Designing a nanobody against a PqqD family protein

The target is a bacterial PqqD family protein: MTDEPSFATVRPRRLLEWREEDGRCVLLRPRLGSSRLARWVAGLGGDPYYRIRLDEVGTLIWKACDGQTALADIVARMRKRFGDQVEPADRRLAQFVRKMVKGRMITVDHPEETGDRRQETGGAGGLRRL

The starting nanobody, numbered sequentially along its chain, is: QLQLQESGPGLVKPSETLSLTCTVSGGSISSSDYDWGWIRQPPGKGLEWIGHIHFDGITIYNPSLENRVTISVDTSKNQFSLKLSSVTAADTAVYYCARVESEGQENPDIDVRGQGTLVTVSS

Predicted complex (target, then binder):
């Protein structure tokens, strides 16, 4: 396990619309119709989204990614709900989060807020009057 | 090194379920860096993605097939599978399994591909 000082402080936040089907989350991702994918997107007709489907564990993690719940607390929820079946839960959560950040499905970039302007904000506390 | 081998019936009747298995050797299906997918090529046509799955259950299907397709992983056998229900002659194709690099995109880049197996749907 790498040195992860951030489990107590990182609060991942969802970036996609989603719905729930049969107790499992389905993420809705806009299709890139005019992009490099046009060659592979065989005549899709009219659906502007494709779906990313999560299992029960992924669903619990995704729902907890509300921007207000630290990774350590998400691990605790995973253990409570699934027990030993998710161990080692820290590693499993870290891997899931890493994949989701890389795919731009969640963000971890904000202590206060990046939603206002997309300014990831290295100096986001730029209001000195904070 | 890493090899992928498709197996399953080469002939399926219309309205039945096409079922294929991909056996992975020379590497683990539980790799966090890769997804596992199915593609097909109907006769005289280009490649068409069917879908792909991560071993932790994150799954993406081609929307045109989504209501008929299931992809699953069996980590204990180092295998993943495809089931395509309610087949018609239009589902006749060479089917390939693949290891892919995915960041959640619909059509990921193929890293390794199997040899392919022809499945014919015959009425």
């Amino acid at each position: 396990m790498t040195d992860e000082p951030s489990f107590a402080t990182v609060r991942p936040r969802r970036l996609l619309e989603w719905r729930e089907e049969d107790g499992r989350c389905v993420l809705l991702r806009p299709r890139l119709g005019s992009s490099r994918l046009a060659r592979w997107v065989a005549g899709l007709g009219g659906d502007p989204y494709y779906r990313i489907r999560l299992d029960e564990v992924g669903t619990l993690i995704w729902k907890a990614c509300d921007g207000q719940t630290a990774l350590a607390d998400i691990v605790a929820r995973m253990r409570k709900r699934f027990g030993d079946q998710v161990e080692p839960a820290d590693r499993r959560l870290a891997q899931f989060v890493r994949k989701m950040v890389k795919g731009r499905m969640i963000t971890v970039d904000h202590p206060e807020e990046t939603g206002d302007r997309r300014q990831e904000t290295g100096g986001a506390g730029g209001l000195r009057r904070l | 090194q890493l090899q992928l081998q498709e197996s399953g019936p080469g002939l399926v009747k219309p309205s039945e379920t096409l079922s294929l298995t991909c056996t992975v050797s020379g590497g683990s299906i539980s790799s966090s860096d890769y997804d596992w997918g199915w593609i097909r090529q109907p006769p005289g046509k280009g490649l068409e993605w069917i879908g792909h799955i991560h071993f932790d259950g994150i799954t993406i299907y081609n929307p045109s097939l989504e209501n008929r397709v299931t992809i699953s992983v069996d980590t204990s056998k180092n295998q993943f599978s495809l089931k395509l229900s309610s087949v018609t002659a239009a589902d006749t194709a060479v089917y390939y399994c693949a290891r892919v690099e995915s960041e959640g995109q619909e059509n990921p880049d193929i890293d390794v591909r199997g040899q392919g197996t022809l499945v014919t749907v015959s009425s």

All complexes here are modeled, and the binding outcomes drawn from them are predictions, not measurements.

1. Problem: Is predicted binding enhanced by G104->F in the binder's CDR3? Solution: No, it is diminished, and we keep the starting design. G104 makes a backbone hydrogen bond to target Y50. With phenylalanine the binder docks differently: F104 pairs its backbone with target D55 and lies against target V57, G58, I61, M78, R92 and F96. This new patch apparently does not make up for leaving the original arrangement.

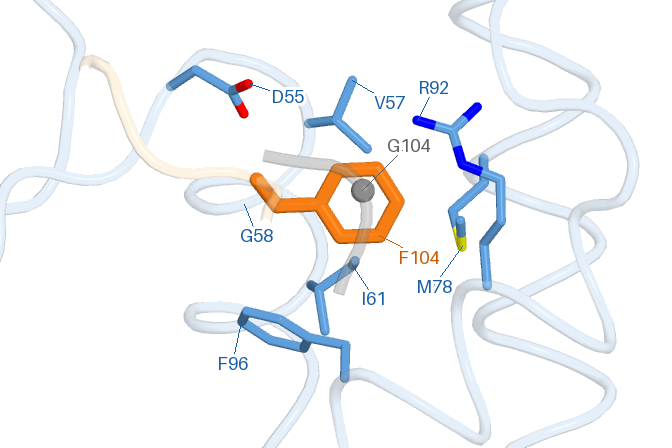
G104->F near target D55, R92 and F96, with the old binder overlaid on the new pose, the old side chain gray, the new one orange and target residues blue. The close-ups each come from a single predicted structure, whose polar contacts are dashed; only those that persist from model to model count as bonds in the text.

2. Problem: Good or bad for modeled binding: E106->N in CDR3? Solution: Very bad, so E106 stays. The glutamate forms a salt bridge with target R31 and meets target Y50 through packing and a backbone hydrogen bond. With the shorter, uncharged asparagine, the binder cannot be placed reliably, which suggests that the charge pair helps anchor the loop.

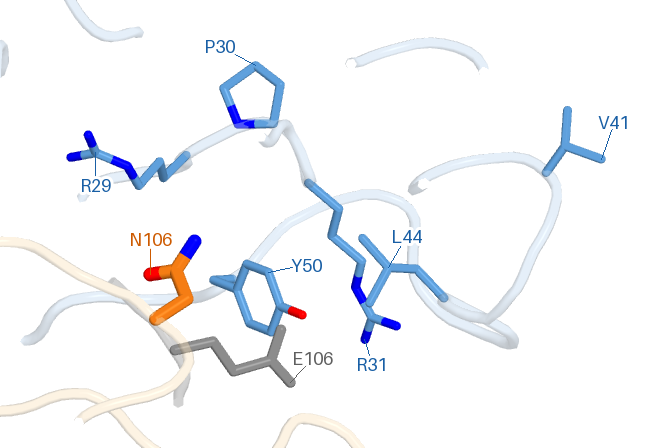
E106->N with target R29, R31 and Y50.

3. Problem: Is the version with I58->V in CDR2 predicted to bind better than the best design so far? Solution: No, far more poorly, and we drop it. Binder I58 nestles against target L54, F96 and K99. Valine is just one carbon smaller, yet no convincing complex emerges. This largely hydrophobic patch probably needs the full reach of isoleucine.

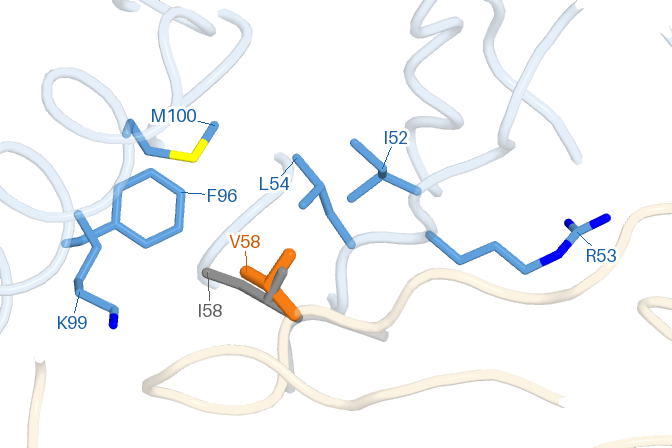
I58->V with target L54, F96 and K99.

4. Problem: Is N107->W in CDR3 expected to gain or lose affinity? Solution: Neither; predicted affinity holds, and we keep N107. Neither asparagine nor tryptophan touches the target consistently, so the large ring seems to have no partner.

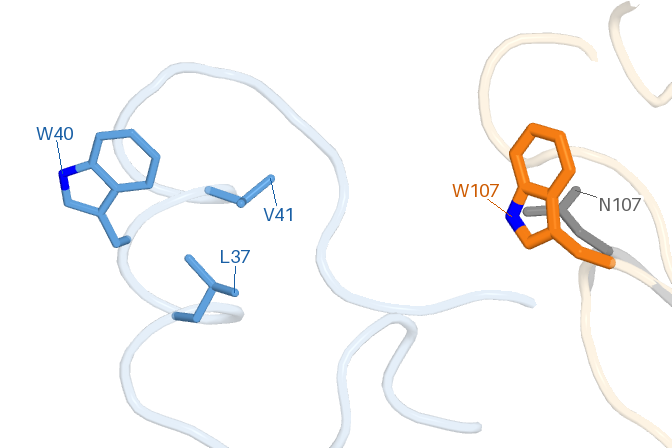
N107->W with target L37, W40 and V41.

5. Problem: Can you tell whether I58->Q in CDR2 improves or worsens computed binding? Solution: It worsens it greatly, so I58 stays. Where isoleucine sits against target L54, F96 and K99, glutamine leaves the binder without a dependable placement. It has length, but its polar amide is presumably costly to bury. Taken with valine, this suggests that both shape and hydrophobicity matter here.

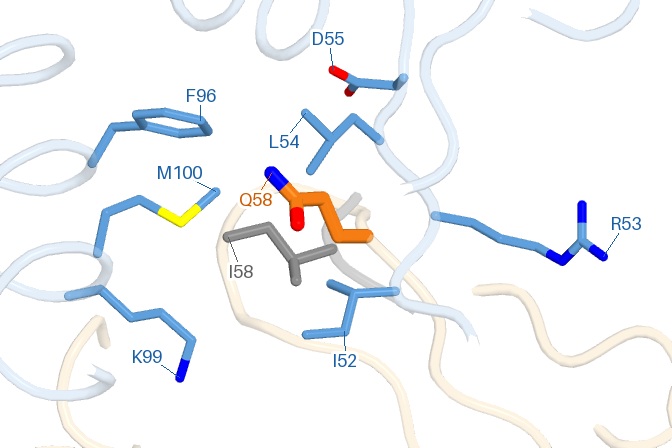
I58->Q, overlaid on the earlier design's pose, with target L54, F96 and K99.

6. Problem: Is predicted binding enhanced by E103->D in CDR3? Solution: Yes, and this becomes the best design so far. Binder E103 only rests against target K102. D103 keeps that contact, adds a salt bridge to the same lysine, and makes a backbone hydrogen bond to target R29. The charge is unchanged, so the shorter side chain probably positions it better.

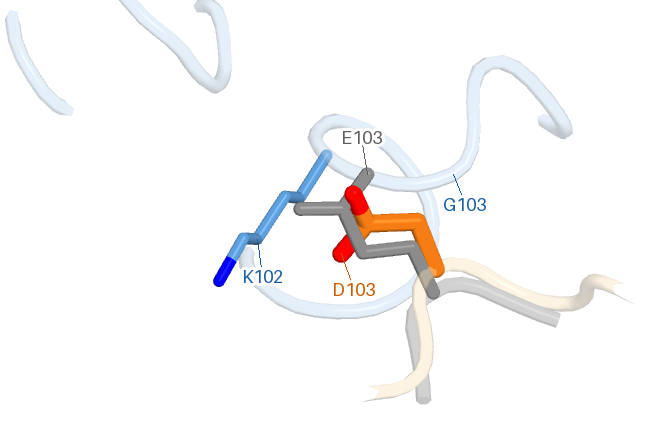
E103->D with target K102 and G103.

7. Problem: Good or bad for modeled binding: T59->S in CDR2? Solution: Very bad, and we keep T59. Both residues make the same backbone-to-backbone hydrogen bond with R53 on a target strand, although binder D103 loses its bond to target R29. The local contacts do not explain so large a drop. Perhaps the branched threonine holds the backbone extended better than serine does.

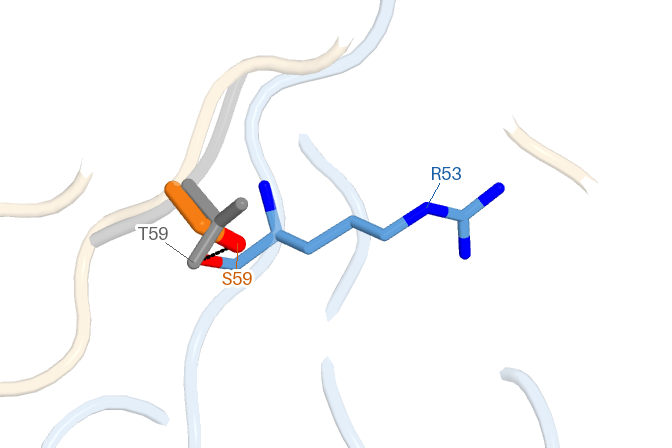
T59->S with target R53.

8. Problem: Is the version with G104->Q in CDR3 predicted to be the better binder? Solution: No, a far poorer one, so G104 stays. Glycine bonds through its backbone to target Y50, whereas the glutamine design yields no trustworthy complex. A long polar side chain may be hard to accommodate here, but we have no new contacts to confirm that.

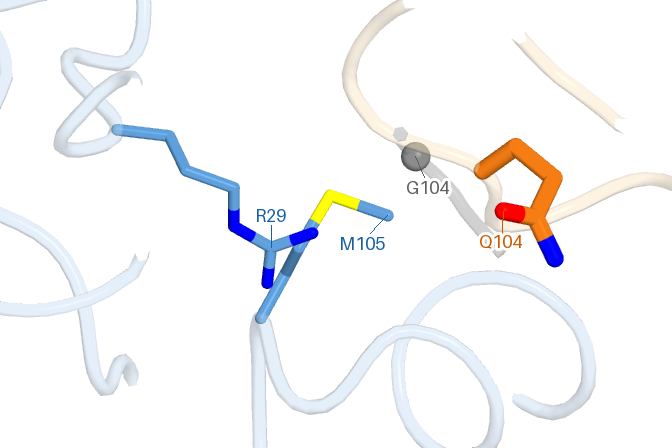
G104->Q, overlaid on the earlier design's pose, with target R29 and M105.

9. Problem: Is D56->T in CDR2 expected to gain or lose affinity? Solution: It is expected to gain, and T56 joins D103 in the best design so far. D56 only grazes target D55 and F96, while T56 settles against that phenylalanine. Binder F55 now meets target Q95 and binder I58 reaches target M100, though binder E66 loses its salt bridge to target R51. Removing a negative charge beside an aspartate and an aromatic ring plausibly lets CDR2 sit closer.

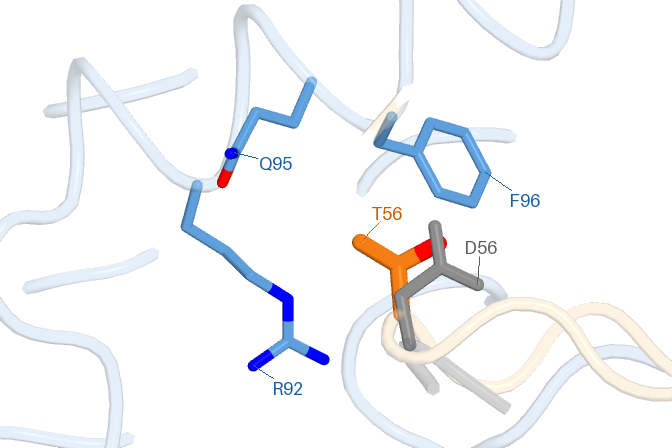
D56->T with target R92, Q95 and F96.

10. Problem: With D103 and T56 now in the binder, does G104->F improve or worsen computed binding? Solution: Neither; it looks neutral, and we keep glycine. This time F104 retains the backbone bond to target Y50 and adds packing against target I52, K99, M100, G103 and M105. However, binder D103 loses both its packing and its salt bridge with target K102, so gain and loss may cancel. Compare design 1: one mutation can behave differently in different backgrounds.

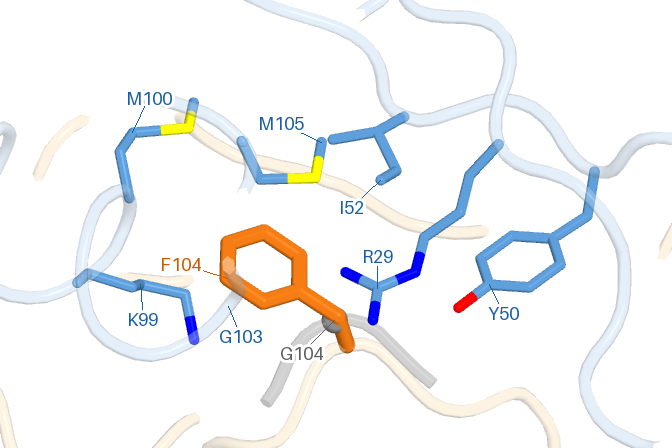
G104->F with target Y50, I52, K99, M100 and M105.

11. Problem: Is predicted binding enhanced by T56->L in CDR2? Solution: No, it is essentially unaltered, and T56 stays. Leucine extends the contact from target F96 to R92 and Q95. Binder S32 gains a hydrogen bond to target Q95, and binder G57 pairs its backbone with target D55. In return, binder F55 lets go of target Q95, and binder I58 of target K99. The larger residue seems to trade contacts evenly.

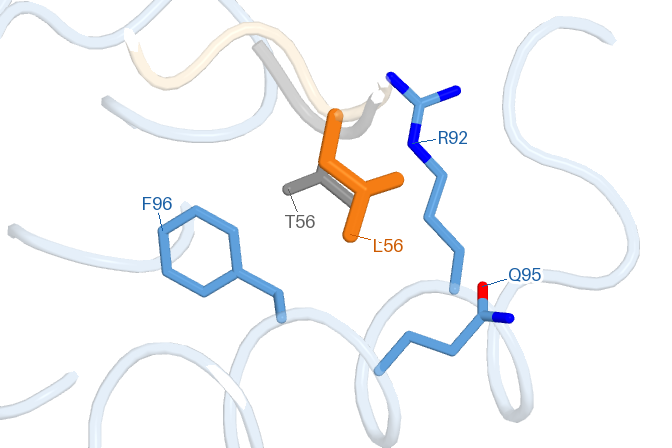
T56->L with target R92, Q95 and F96.

12. Problem: Good or bad for modeled binding: G104->R in CDR3? Solution: Bad, so glycine stays. Arginine gives up the backbone bond to target Y50 and finds no lasting partner. Binder E106 gains packing against target R31, but binder S102 loses its backbone bond to target K99, and binder D103 parts from target K102. A bulky positive residue probably unsettles a loop that faces lysines and arginines.

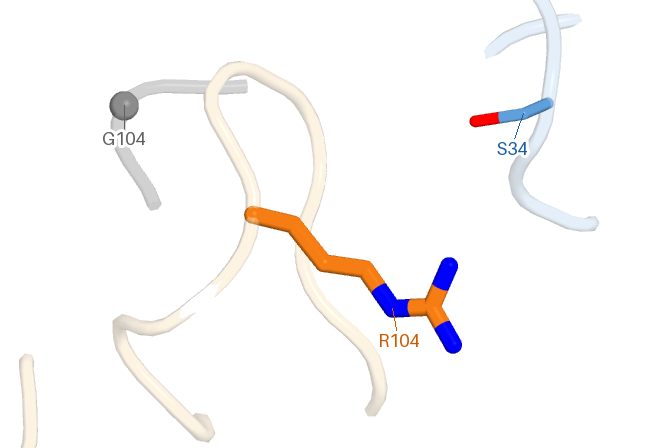
G104->R with target S34, the old binder overlaid on the new pose.

13. Problem: Is the version with T59->W in CDR2 predicted to bind better than the best design so far? Solution: No, much more poorly, and we discard it. W59 keeps the backbone pairing with target R53 and spreads over target R53, L54 and D55, while binder G57 gains a backbone bond to that aspartate. These added contacts do not account for the loss. Since smaller and larger replacements both fare badly, threonine may be supporting the binder's own strand geometry.

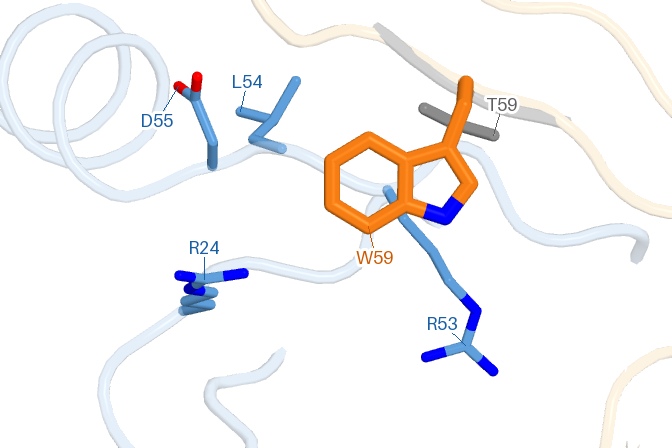
T59->W with target R53, L54 and D55.

14. Problem: Is S32->L in CDR1 expected to gain or lose affinity? Solution: Neither; predicted affinity holds, and S32 stays. Serine touches target Q95, whereas leucine leans on target R98. Binder D33 also gains a salt bridge with target K102, and binder T56 reaches target Q95. This part of the interface appears able to rearrange without net benefit.

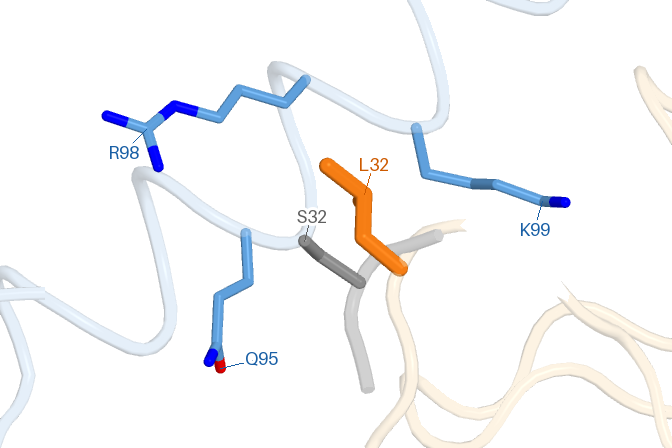
S32->L with target Q95, R98 and K99.

15. Problem: Can you tell whether S32->D in CDR1 improves or worsens computed binding? Solution: Neither, so we keep serine. Aspartate preserves the contact with target Q95, adds a hydrogen bond to it, and forms a salt bridge with target R98. The cost of stripping water from these polar groups may offset their pairing.

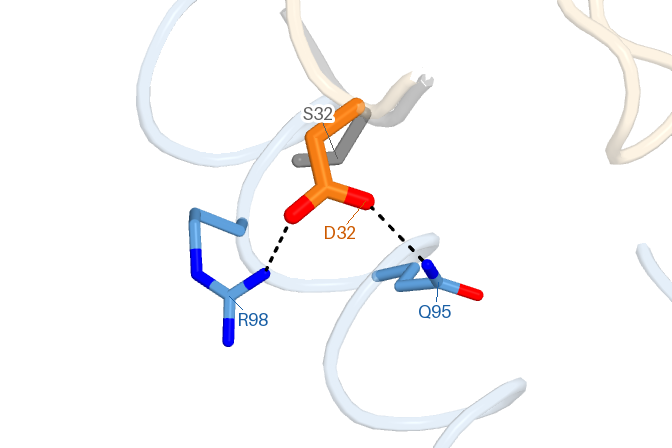
S32->D with target Q95 and R98.

16. Problem: Is predicted binding enhanced by E101->R in CDR3? Solution: No, it is essentially unaltered, and E101 stays. The glutamate has no consistent target partner, and arginine brings a positive charge close to target K102. You might expect repulsion to hurt, but these flexible side chains may have enough water around them to soften it.

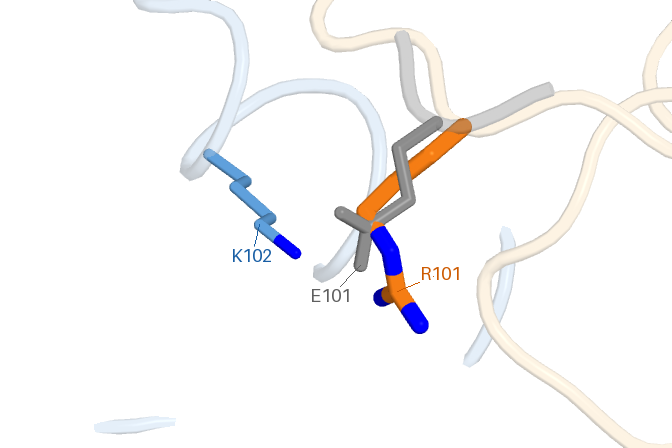
E101->R with target K102.

17. Problem: Good or bad for modeled binding: T56->F in CDR2? Solution: Bad, and we keep T56. Like leucine, phenylalanine widens the contact from target F96 to R92 and Q95. Yet both neighboring contacts gained in design 9 disappear: binder F55 with target Q95, and binder I58 with target M100. Leucine spares the latter, so the rigid ring may be too bulky for CDR2 to seat closely.

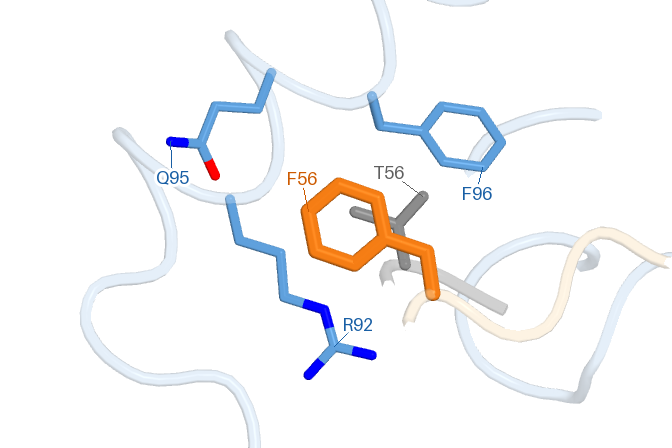
T56->F with target R92, Q95 and F96.

18. Problem: Is the version with Q105->K in CDR3 predicted to be the better binder? Solution: No, it is on par with the best design so far, and Q105 stays. Both residues merely brush target Y50, which probably explains why the added charge matters so little.

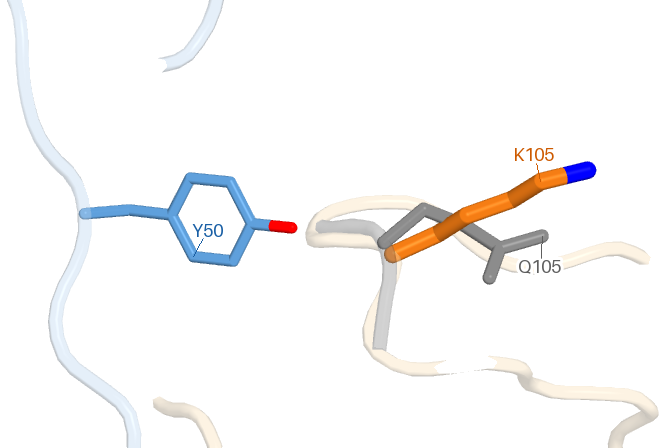
Q105->K with target Y50.

The best design overall carries E103->D and D56->T. Its interface is modeled with confidence, and it is predicted to bind far better than the starting nanobody.

Its sequence is: QLQLQESGPGLVKPSETLSLTCTVSGGSISSSDYDWGWIRQPPGKGLEWIGHIHFTGITIYNPSLENRVTISVDTSKNQFSLKLSSVTAADTAVYYCARVESDGQENPDIDVRGQGTLVTVSS

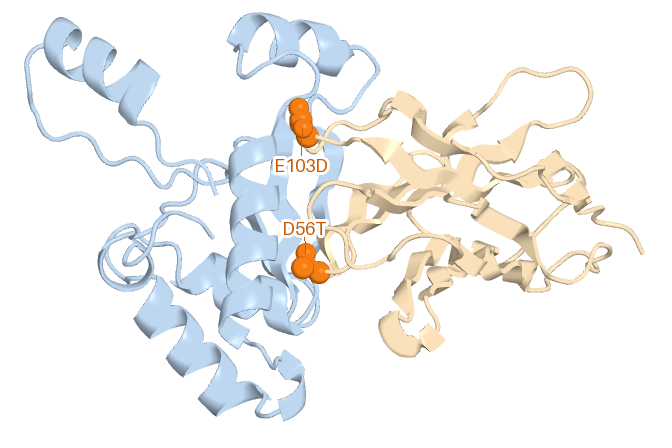
The whole final complex, with the target pale blue, the binder pale orange and the side chains from D56->T and E103->D as orange spheres.

So what does this target want from a binder? In CDR2, the predictions favor a close fit. Binder I58 supplies hydrophobic packing against target L54, F96, K99 and M100, and a modest, uncharged residue at binder position 56, threonine or leucine, covers target F96. Binder T59 pairs its backbone with target R53, flanked by binder I60 against target Y50 and I52, and binder Y61 against target R53.

Around that core, the predictions favor acidic side chains facing the target's basic ones. Binder D103 pairs with target K102, and binder E106 with target R31. Binder D33, D35 and E66 pair with target R98, K99 and R53 respectively, though no mutation tests them. Binder positions 32, 101, 105 and 107 tolerate the replacements tried without gaining from them.

The predictions argue against shrinking binder I58 or making it polar, replacing T59 with serine or tryptophan, trading E106 for asparagine, or putting phenylalanine at position 56. At binder position 104, glycine is the safest choice: glutamine and arginine weaken predicted binding, and phenylalanine at best breaks even. Extra contacts alone do not promise stronger predicted binding, so always ask what the neighboring residues give up.